The starting design was a 74-residue minibinder that set three helices against a Metanogen output domain-containing protein from Lachnospiraceae.

Target sequence: MDEMGNWLEDLLGEISSNENQEICQGLLKKCGGHCAERNALPGMEGLKEELAGVERMEEIARIISRHTGAECVPEEDGFLLTYNRGKGCDCSIVRAGYVHSPVFCNCTLGFHQKIWSTIFERPVRVELVETFLRGGNCCSQKVFIK

Starting binder: MSTSKKSSGSSFSFFFSAFFGGGDDPEQVLKQALEMAQDLLQLLLAVLAKQDEDEAKRFEERYYDRFQRLAAAL

The predicted pose of the binder on its target:
Amino acid sequence: MDEMGNWLEDLLGEISSNENQEICQGLLKKCGGHCAERNALPGMEGLKEELAGVERMEEIARIISRHTGAECVPEEDGFLLTYNRGKGCDCSIVRAGYVHSPVFCNCTLGFHQKIWSTIFERPVRVELVETFLRGGNCCSQKVFIK
Amino acid sequence: MSTSKKSSGSSFSFFFSAFFGGGDDPEQVLKQALEMAQDLLQLLLAVLAKQDEDEAKRFEERYYDRFQRLAAAL
């Protein structure tokens, strides 16, 4: 555990200090997208089907909240997700203590971008609102689909 | 319907701590960390190899070779 955690944190330190931070952030996002493809999307066919043809943001948010258990608040051009209040990061790698650096949250960003772009079949924008690695007490993201 | 049976078969589960392959099982979490690390290494090395061959070589010696030793020890 210590060796793997130390190795990962060394790498994340190199990433966060790189002069090409946009490139490095993009690679973390891509890595998060691959994680979504492996671990989340195979189980999301039902949600995608239920959301097909639904246009009202209030109904979209209700369906997502029912399927995920997350608090989902509709907004004019998307929705706000909030989950894991007081429980810790949703990523088991972070919970196990392998990663502490906030730059890793770009992986969460890419994870949600892949999930919601696949569900809604178009590019989406995701904004991290609150994360445990950044000192917060919940996981919260805005997803812009319009 | 029983509220204690929240995870029916079609539930989306990435919002629960057990989501990533059995939750907090140390062996499974380590396997997930290795998979993520491998993915990130490949992506970073590909970018560095295009930009600066000497930097890519130093990165490979510093991170990729060490990673292979760690993975082999598991």

All structures, and the effect of every sequence change, were computed rather than measured.

The binder's second helix ran through the middle of the site, laying Met36, Leu40 and Leu44 on a nonpolar surface that included the target's Leu8, Leu11, Ile15 and Leu27. The first helix supplied several phenylalanines. The third covered the target's Trp7 and formed salt bridges with its Asp10 and Glu14. This design was the initial reference, and only an improvement replaced a reference.

Trial 1 made A37G in the second helix, where Ala37 rested on the target's Trp7. The predicted effect on binding was an improvement, and the variant became the reference. Gly37 only grazed the target, while the binder's Leu41 moved from target Trp7 to Leu11. Glycine usually costs helix stability, but removing the methyl group may have let the helix settle more comfortably.

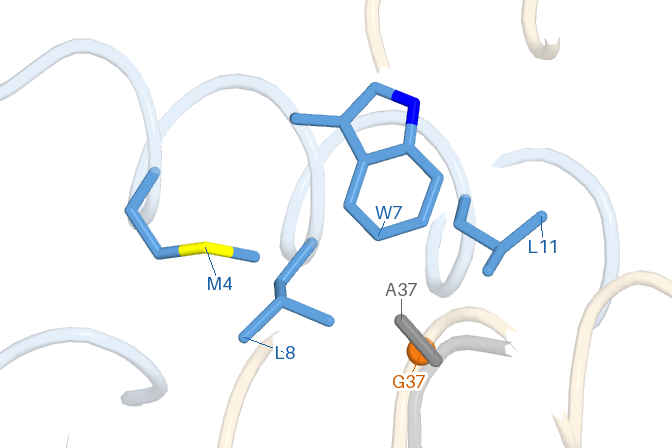
A37G is shown with the old side chain in gray, the new in orange, and target Met4, Trp7, Leu8 and Leu11 in blue. Only one of the repeated predictions is pictured each time, with dashes for its possible hydrogen bonds; the description keeps to bonds found in a majority of the models.

Trial 2 combined F20E/L43M. Phe20, in the first helix, now had no stable partner, and Leu43, in the second, touched target Leu27 and Lys30. When the pair was modeled, the complex was essentially unaffected. Glu20 found no partner either, and Met43 added target Cys31 without evident benefit.

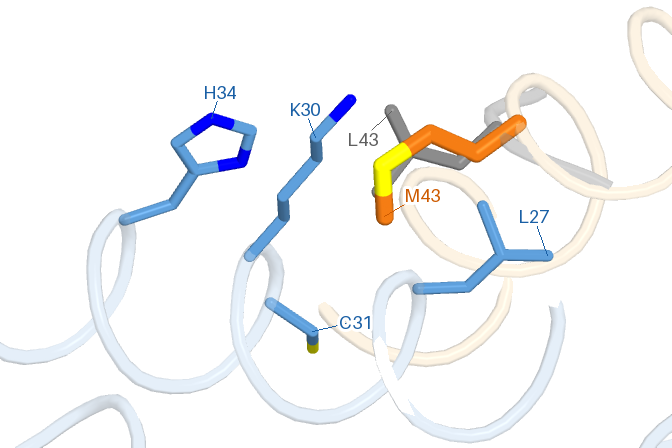
L43M is shown with target Leu27, Lys30, Cys31 and His34.

Trial 3 made Y63H in the third helix, where Tyr63 lay against target Trp7, Asp10 and Leu11 and had a backbone hydrogen bond to that tryptophan. The variant was predicted to bind far more strongly and became the reference. His63 kept the Leu11 contact and hydrogen-bonded to target Trp7 and Glu14. A compact ring with two nitrogens probably suited this partly polar edge better than the longer phenol.

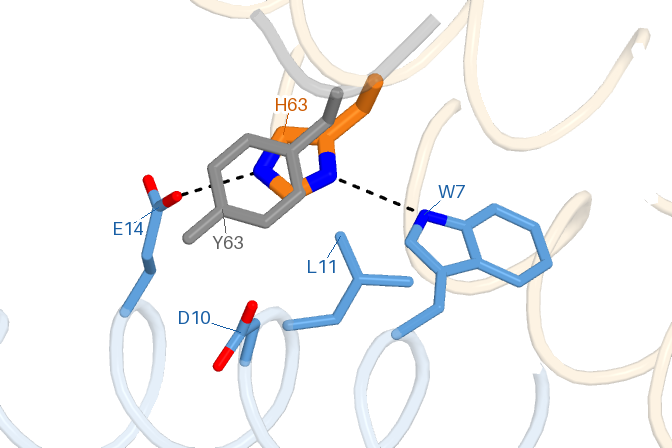
Y63H is shown with target Trp7, Asp10, Leu11 and Glu14.

Trial 4 combined A33D/R62Q. Ala33, in the second helix, sat against target Met4 and Ile93, while Arg62, in the third, paired with target Glu14. The computed effect was a reduction in binding. Asp33 hydrogen-bonded to target Ser92, but Gln62 lost the salt bridge and the binder shifted. Either a charge in a nonpolar spot or the missing ion pair could have been responsible.

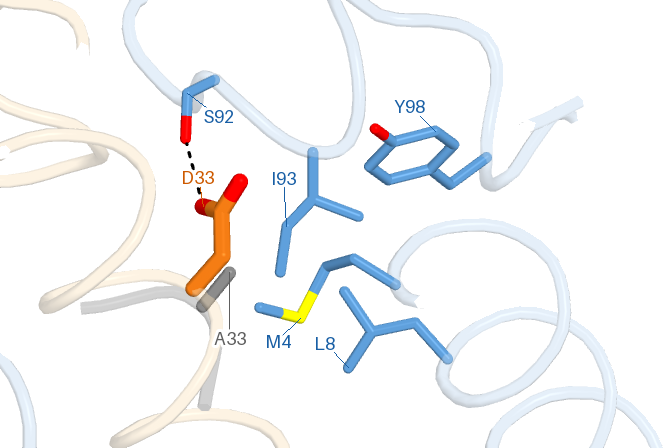
A33D is shown with target Met4, Ser92 and Ile93.

Trial 5 made D39E in the second helix, where Asp39 touched target Cys31 and hydrogen-bonded to His34. The modeled complex was about as stable as before. Glu39 retained both interactions, suggesting room for a longer acid.

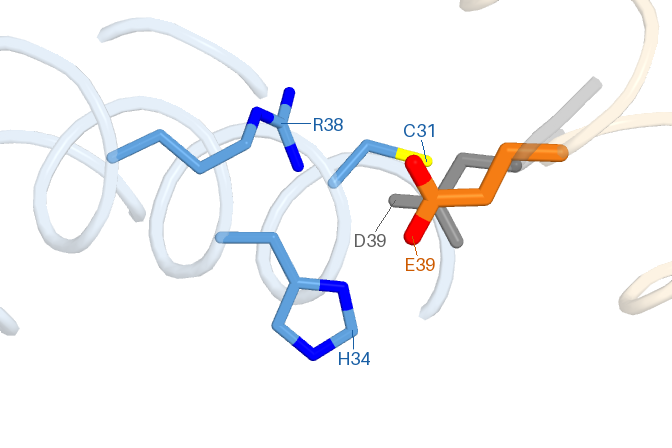
D39E is shown with target Cys31, His34 and Arg38.

Trial 6 made F16M in the first helix, where Phe16 leaned on target Asp90. The variant was expected to bind about as strongly as the reference. Met16 kept that contact and added a backbone hydrogen bond to it, so the ring appeared dispensable.

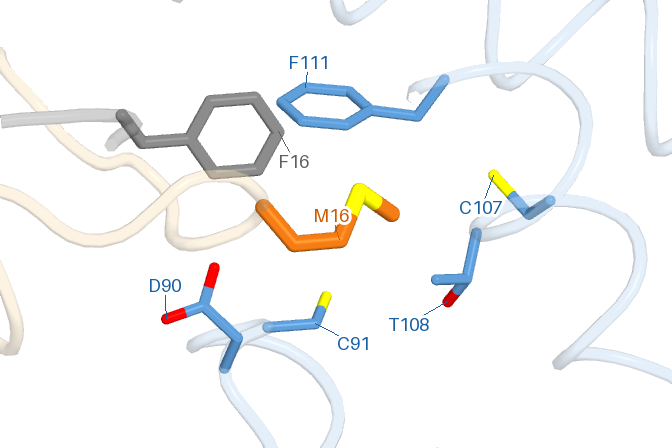
F16M is shown near target Asp90 and Phe111, with the old binder laid onto the new pose.

Trial 7 combined V29L/Q32M early in the second helix. Val29 touched target Ser92 and Tyr98, and Gln32 hydrogen-bonded to that serine. The predicted effect was neutral. Leu29 also reached target Ile93 and Ala96, whereas Met32 gave up the hydrogen bond, so a gain and a loss may have canceled.

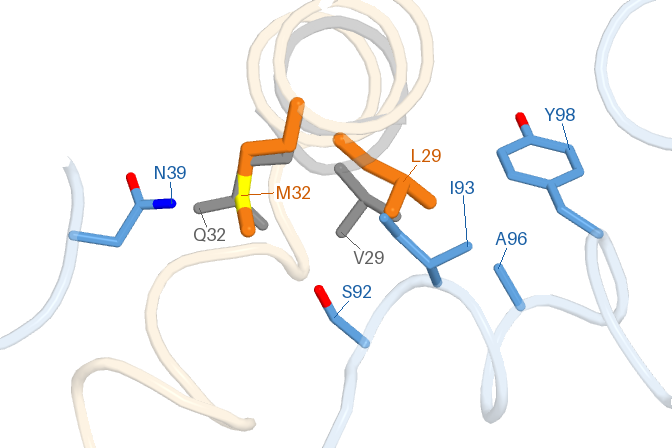
V29L/Q32M is shown with target Ser92, Ile93, Ala96 and Tyr98.

Trial 8 made F20W, replacing a ring that in this reference touched target Phe111. Modeling left the stability of the complex about the same. Trp20 additionally covered target Cys35, Asn39 and Cys91, and the contacts did not explain why this brought no gain.

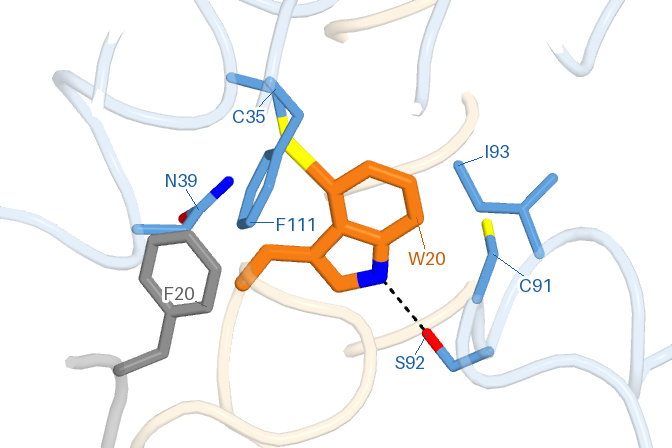
F20W is shown near target Cys35, Asn39, Cys91 and Phe111, with the old binder laid onto the new pose.

Trial 9 combined F20T/L40M. Phe20 touched target Phe111, and Leu40, midway along the second helix, touched only target Cys31. The variant was predicted to bind more strongly, and both substitutions entered the reference. Thr20 merely brushed target Asn39, while Met40 reached target Leu8, Leu11, Leu12, Ile15, Leu28 and Cys31. Flexible methionine plausibly filled this hydrophobic pocket better, although neither substitution was tested alone.

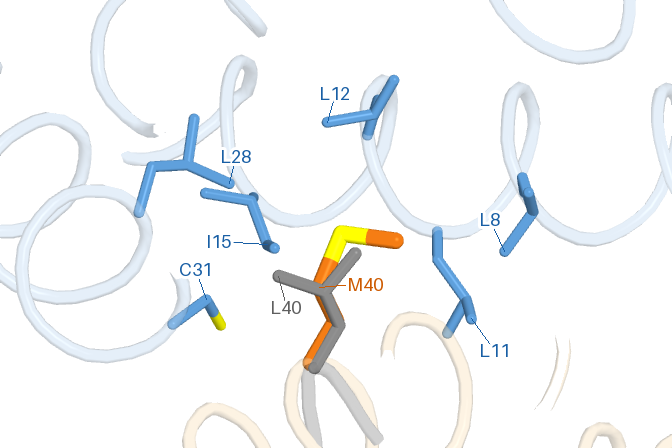
L40M is shown with target Leu8, Leu11, Leu12, Ile15, Leu28 and Cys31.

Trial 10 made L30R in the second helix, where Leu30 lay against target Met4 and Tyr98. The computed effect on binding was neutral. Arg30 kept the Met4 contact, hydrogen-bonded to Tyr98 and formed a salt bridge with target Asp2. These polar bonds may only have repaid the cost of displacing water.

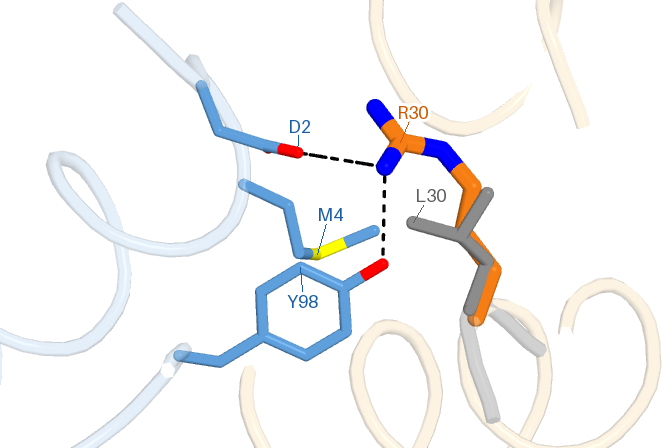
L30R is shown with target Asp2, Met4 and Tyr98.

Trial 11 combined T3K/L30R, changing the same leucine along with Thr3, a loop residue with no lasting target contact. The modeled complex was neither stabilized nor destabilized appreciably. Arg30 repeated its interactions, and Lys3 stayed unengaged, which likely explained why it added nothing.

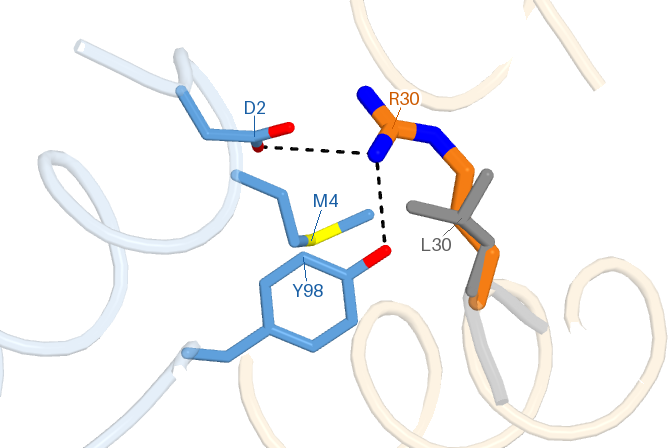
L30R is shown with target Asp2, Met4 and Tyr98.

Trial 12 combined D24W/L43V. Asp24, in the loop after the first helix, formed a salt bridge with target Arg95, and Leu43 touched target Leu27. The variant was expected to bind less strongly than the reference. Trp24 found no steady partner, Val43 added target Cys31, and the binder's Asp39 lost its hydrogen bond to target His34. The broken salt bridge was a plausible cause, as was valine's poor fit to helices.

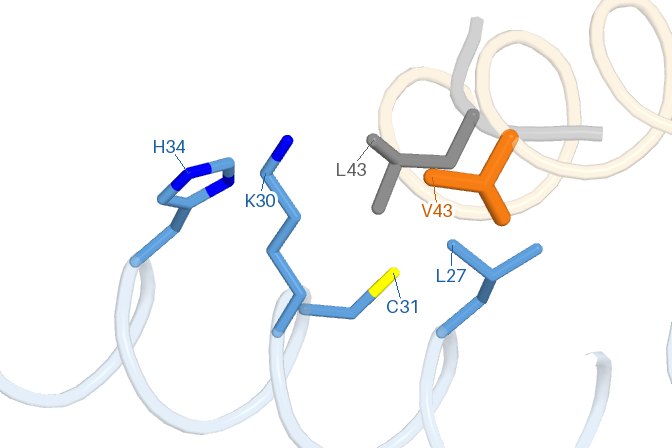
L43V is shown with target Leu27, Lys30, Cys31 and His34.

Trial 13 combined F16R/G22Q. Phe16 now touched target Asn39 and Phe111 and had a backbone hydrogen bond to Asp90, while the binder's loop residue Gly22 had no regular contact. The predicted effect was neutral. Arg16 only skimmed target His67 and Gln22 remained free, though a new contact between binder Ala18 and target Asp90 may have compensated.

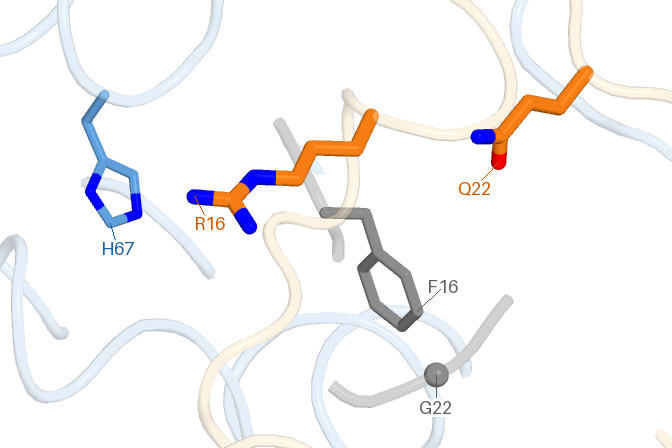
F16R/G22Q is shown with target His67, the old binder laid onto the new pose.

Trial 14 combined F14R/L30R. Phe14, just before the first helix, rested on target Asn84, Lys87 and Arg95, and Leu30 on target Met4 and Tyr98. When modeled, the complex was largely unaffected. Arg30 behaved as before. Arg14 paired with target Asp90 but sat near the positive Arg95, so repulsion may have offset attraction.

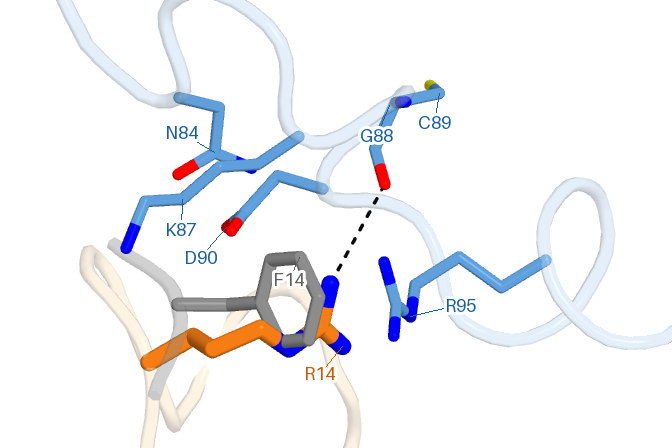
F14R is shown with target Asn84, Lys87, Asp90 and Arg95.

Trial 15 made F67Y in the third helix, where Phe67 met target Trp7. The variant was predicted to bind about as well as the reference. Tyr67 preserved the ring contact, and its hydroxyl apparently found no use.

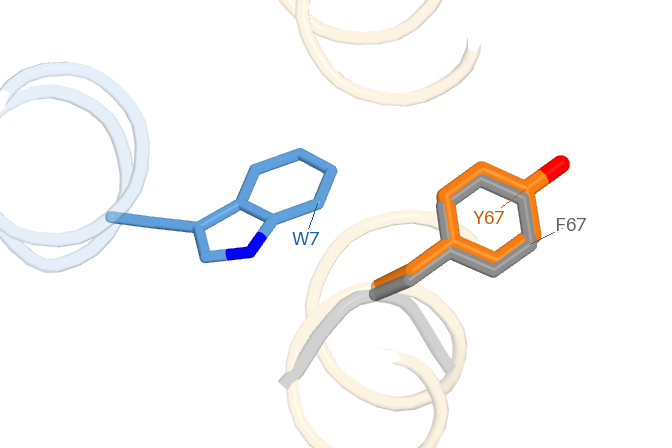
F67Y is shown with target Trp7.

Trial 16 made A33Y, replacing an alanine tucked among target Met4, Ile93 and Tyr98. The computed effect on binding was a reduction. Tyr33 hydrogen-bonded to the target backbone at Met4, Trp7 and Leu8, but binder Val29 and Leu30 lost contact with target Ser92 and Tyr98, respectively. The bulky ring probably disturbed the fit of its neighbors.

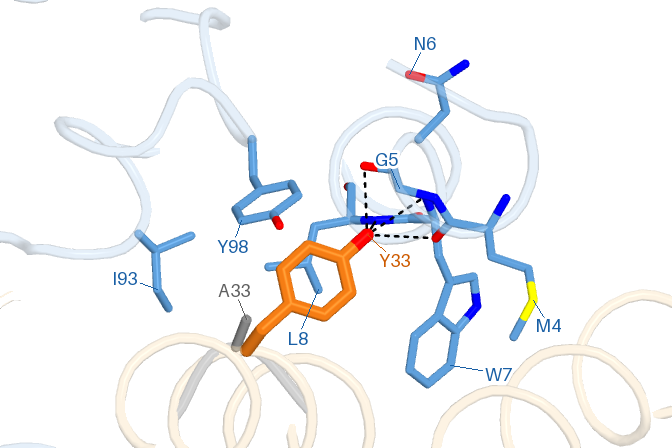
A33Y is shown with target Met4, Trp7, Leu8 and Tyr98.

Trial 17 combined A33L/L43E, changing that alanine and the leucine that touched target Leu27. The modeled complex was destabilized. Leu33 added target Leu8, and Glu43 hydrogen-bonded to target His34 while binder Asp39 lost its own bond there. Crowding at position 33 would fit all three larger replacements, but competition for the histidine could also have contributed.

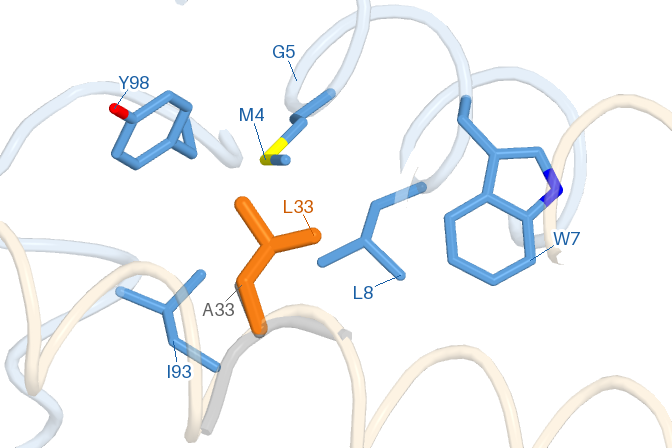
A33L is shown with target Met4, Leu8, Ile93 and Tyr98.

Trial 18 made F16R alone, removing the ring that touched target Asn39 and Phe111. Predicted binding was about as strong as that of the reference. Arg16 lay against target Asp90 and kept the backbone hydrogen bond to it, despite approaching target Arg95. As with methionine, the side chain's identity seemed to matter little.

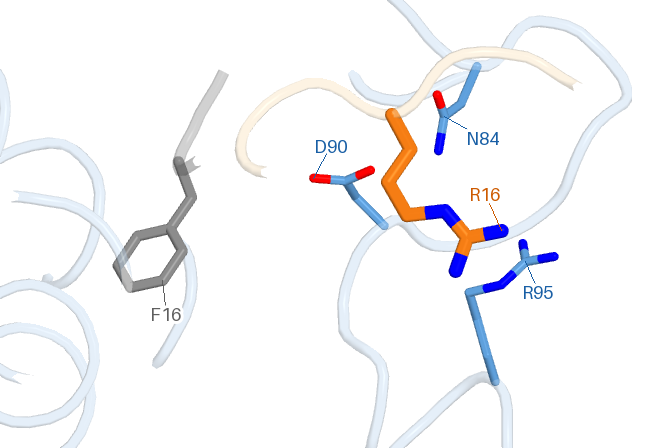
F16R is shown near target Asn84, Asp90 and Arg95, with the old binder laid onto the new pose.

The best design overall came from trial 9 and carried F20T/A37G/L40M/Y63H. It was predicted to bind far better than the starting design, with a confidently modeled interface.

Final binder: MSTSKKSSGSSFSFFFSAFTGGGDDPEQVLKQALEMGQDMLQLLLAVLAKQDEDEAKRFEERHYDRFQRLAAAL

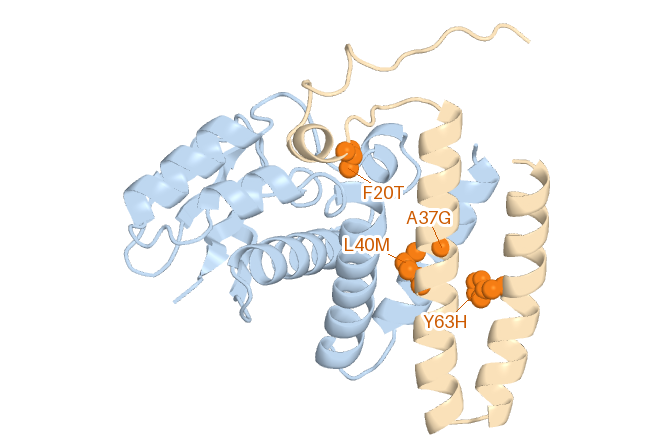
The whole final complex is shown with the target in pale blue, the binder in pale orange and the changed side chains as orange spheres.

The predictions favored a closely fitting second helix, with small residues at binder positions 33 and 37 and nonpolar side chains at 36, 40 and 44 on the target's hydrophobic surface. Glycine at 37 helped by itself, whereas methionine at 40 was tested only alongside threonine at 20. The largest single gain came from histidine at 63, which linked target Trp7 and Glu14. Around this core, binder Phe15 and Phe19 supplied aromatic packing, Phe67 and Leu70 covered target Trp7, and arginines at 62, 66 and 69 met target Glu14, Asp10 and Glu3. Acids at binder positions 24, 35 and 39 engaged target Arg95, Arg38 and His34.

The clearest thing to avoid was a larger residue at 33. Variants that removed the salt bridges at 24 or 62, or put valine or glutamate at 43, also fared worse, though each carried a second substitution. Positions 14, 16, 20 and 30 tolerated quite different side chains, and new salt bridges from 14 and 30 brought no predicted gain in binding.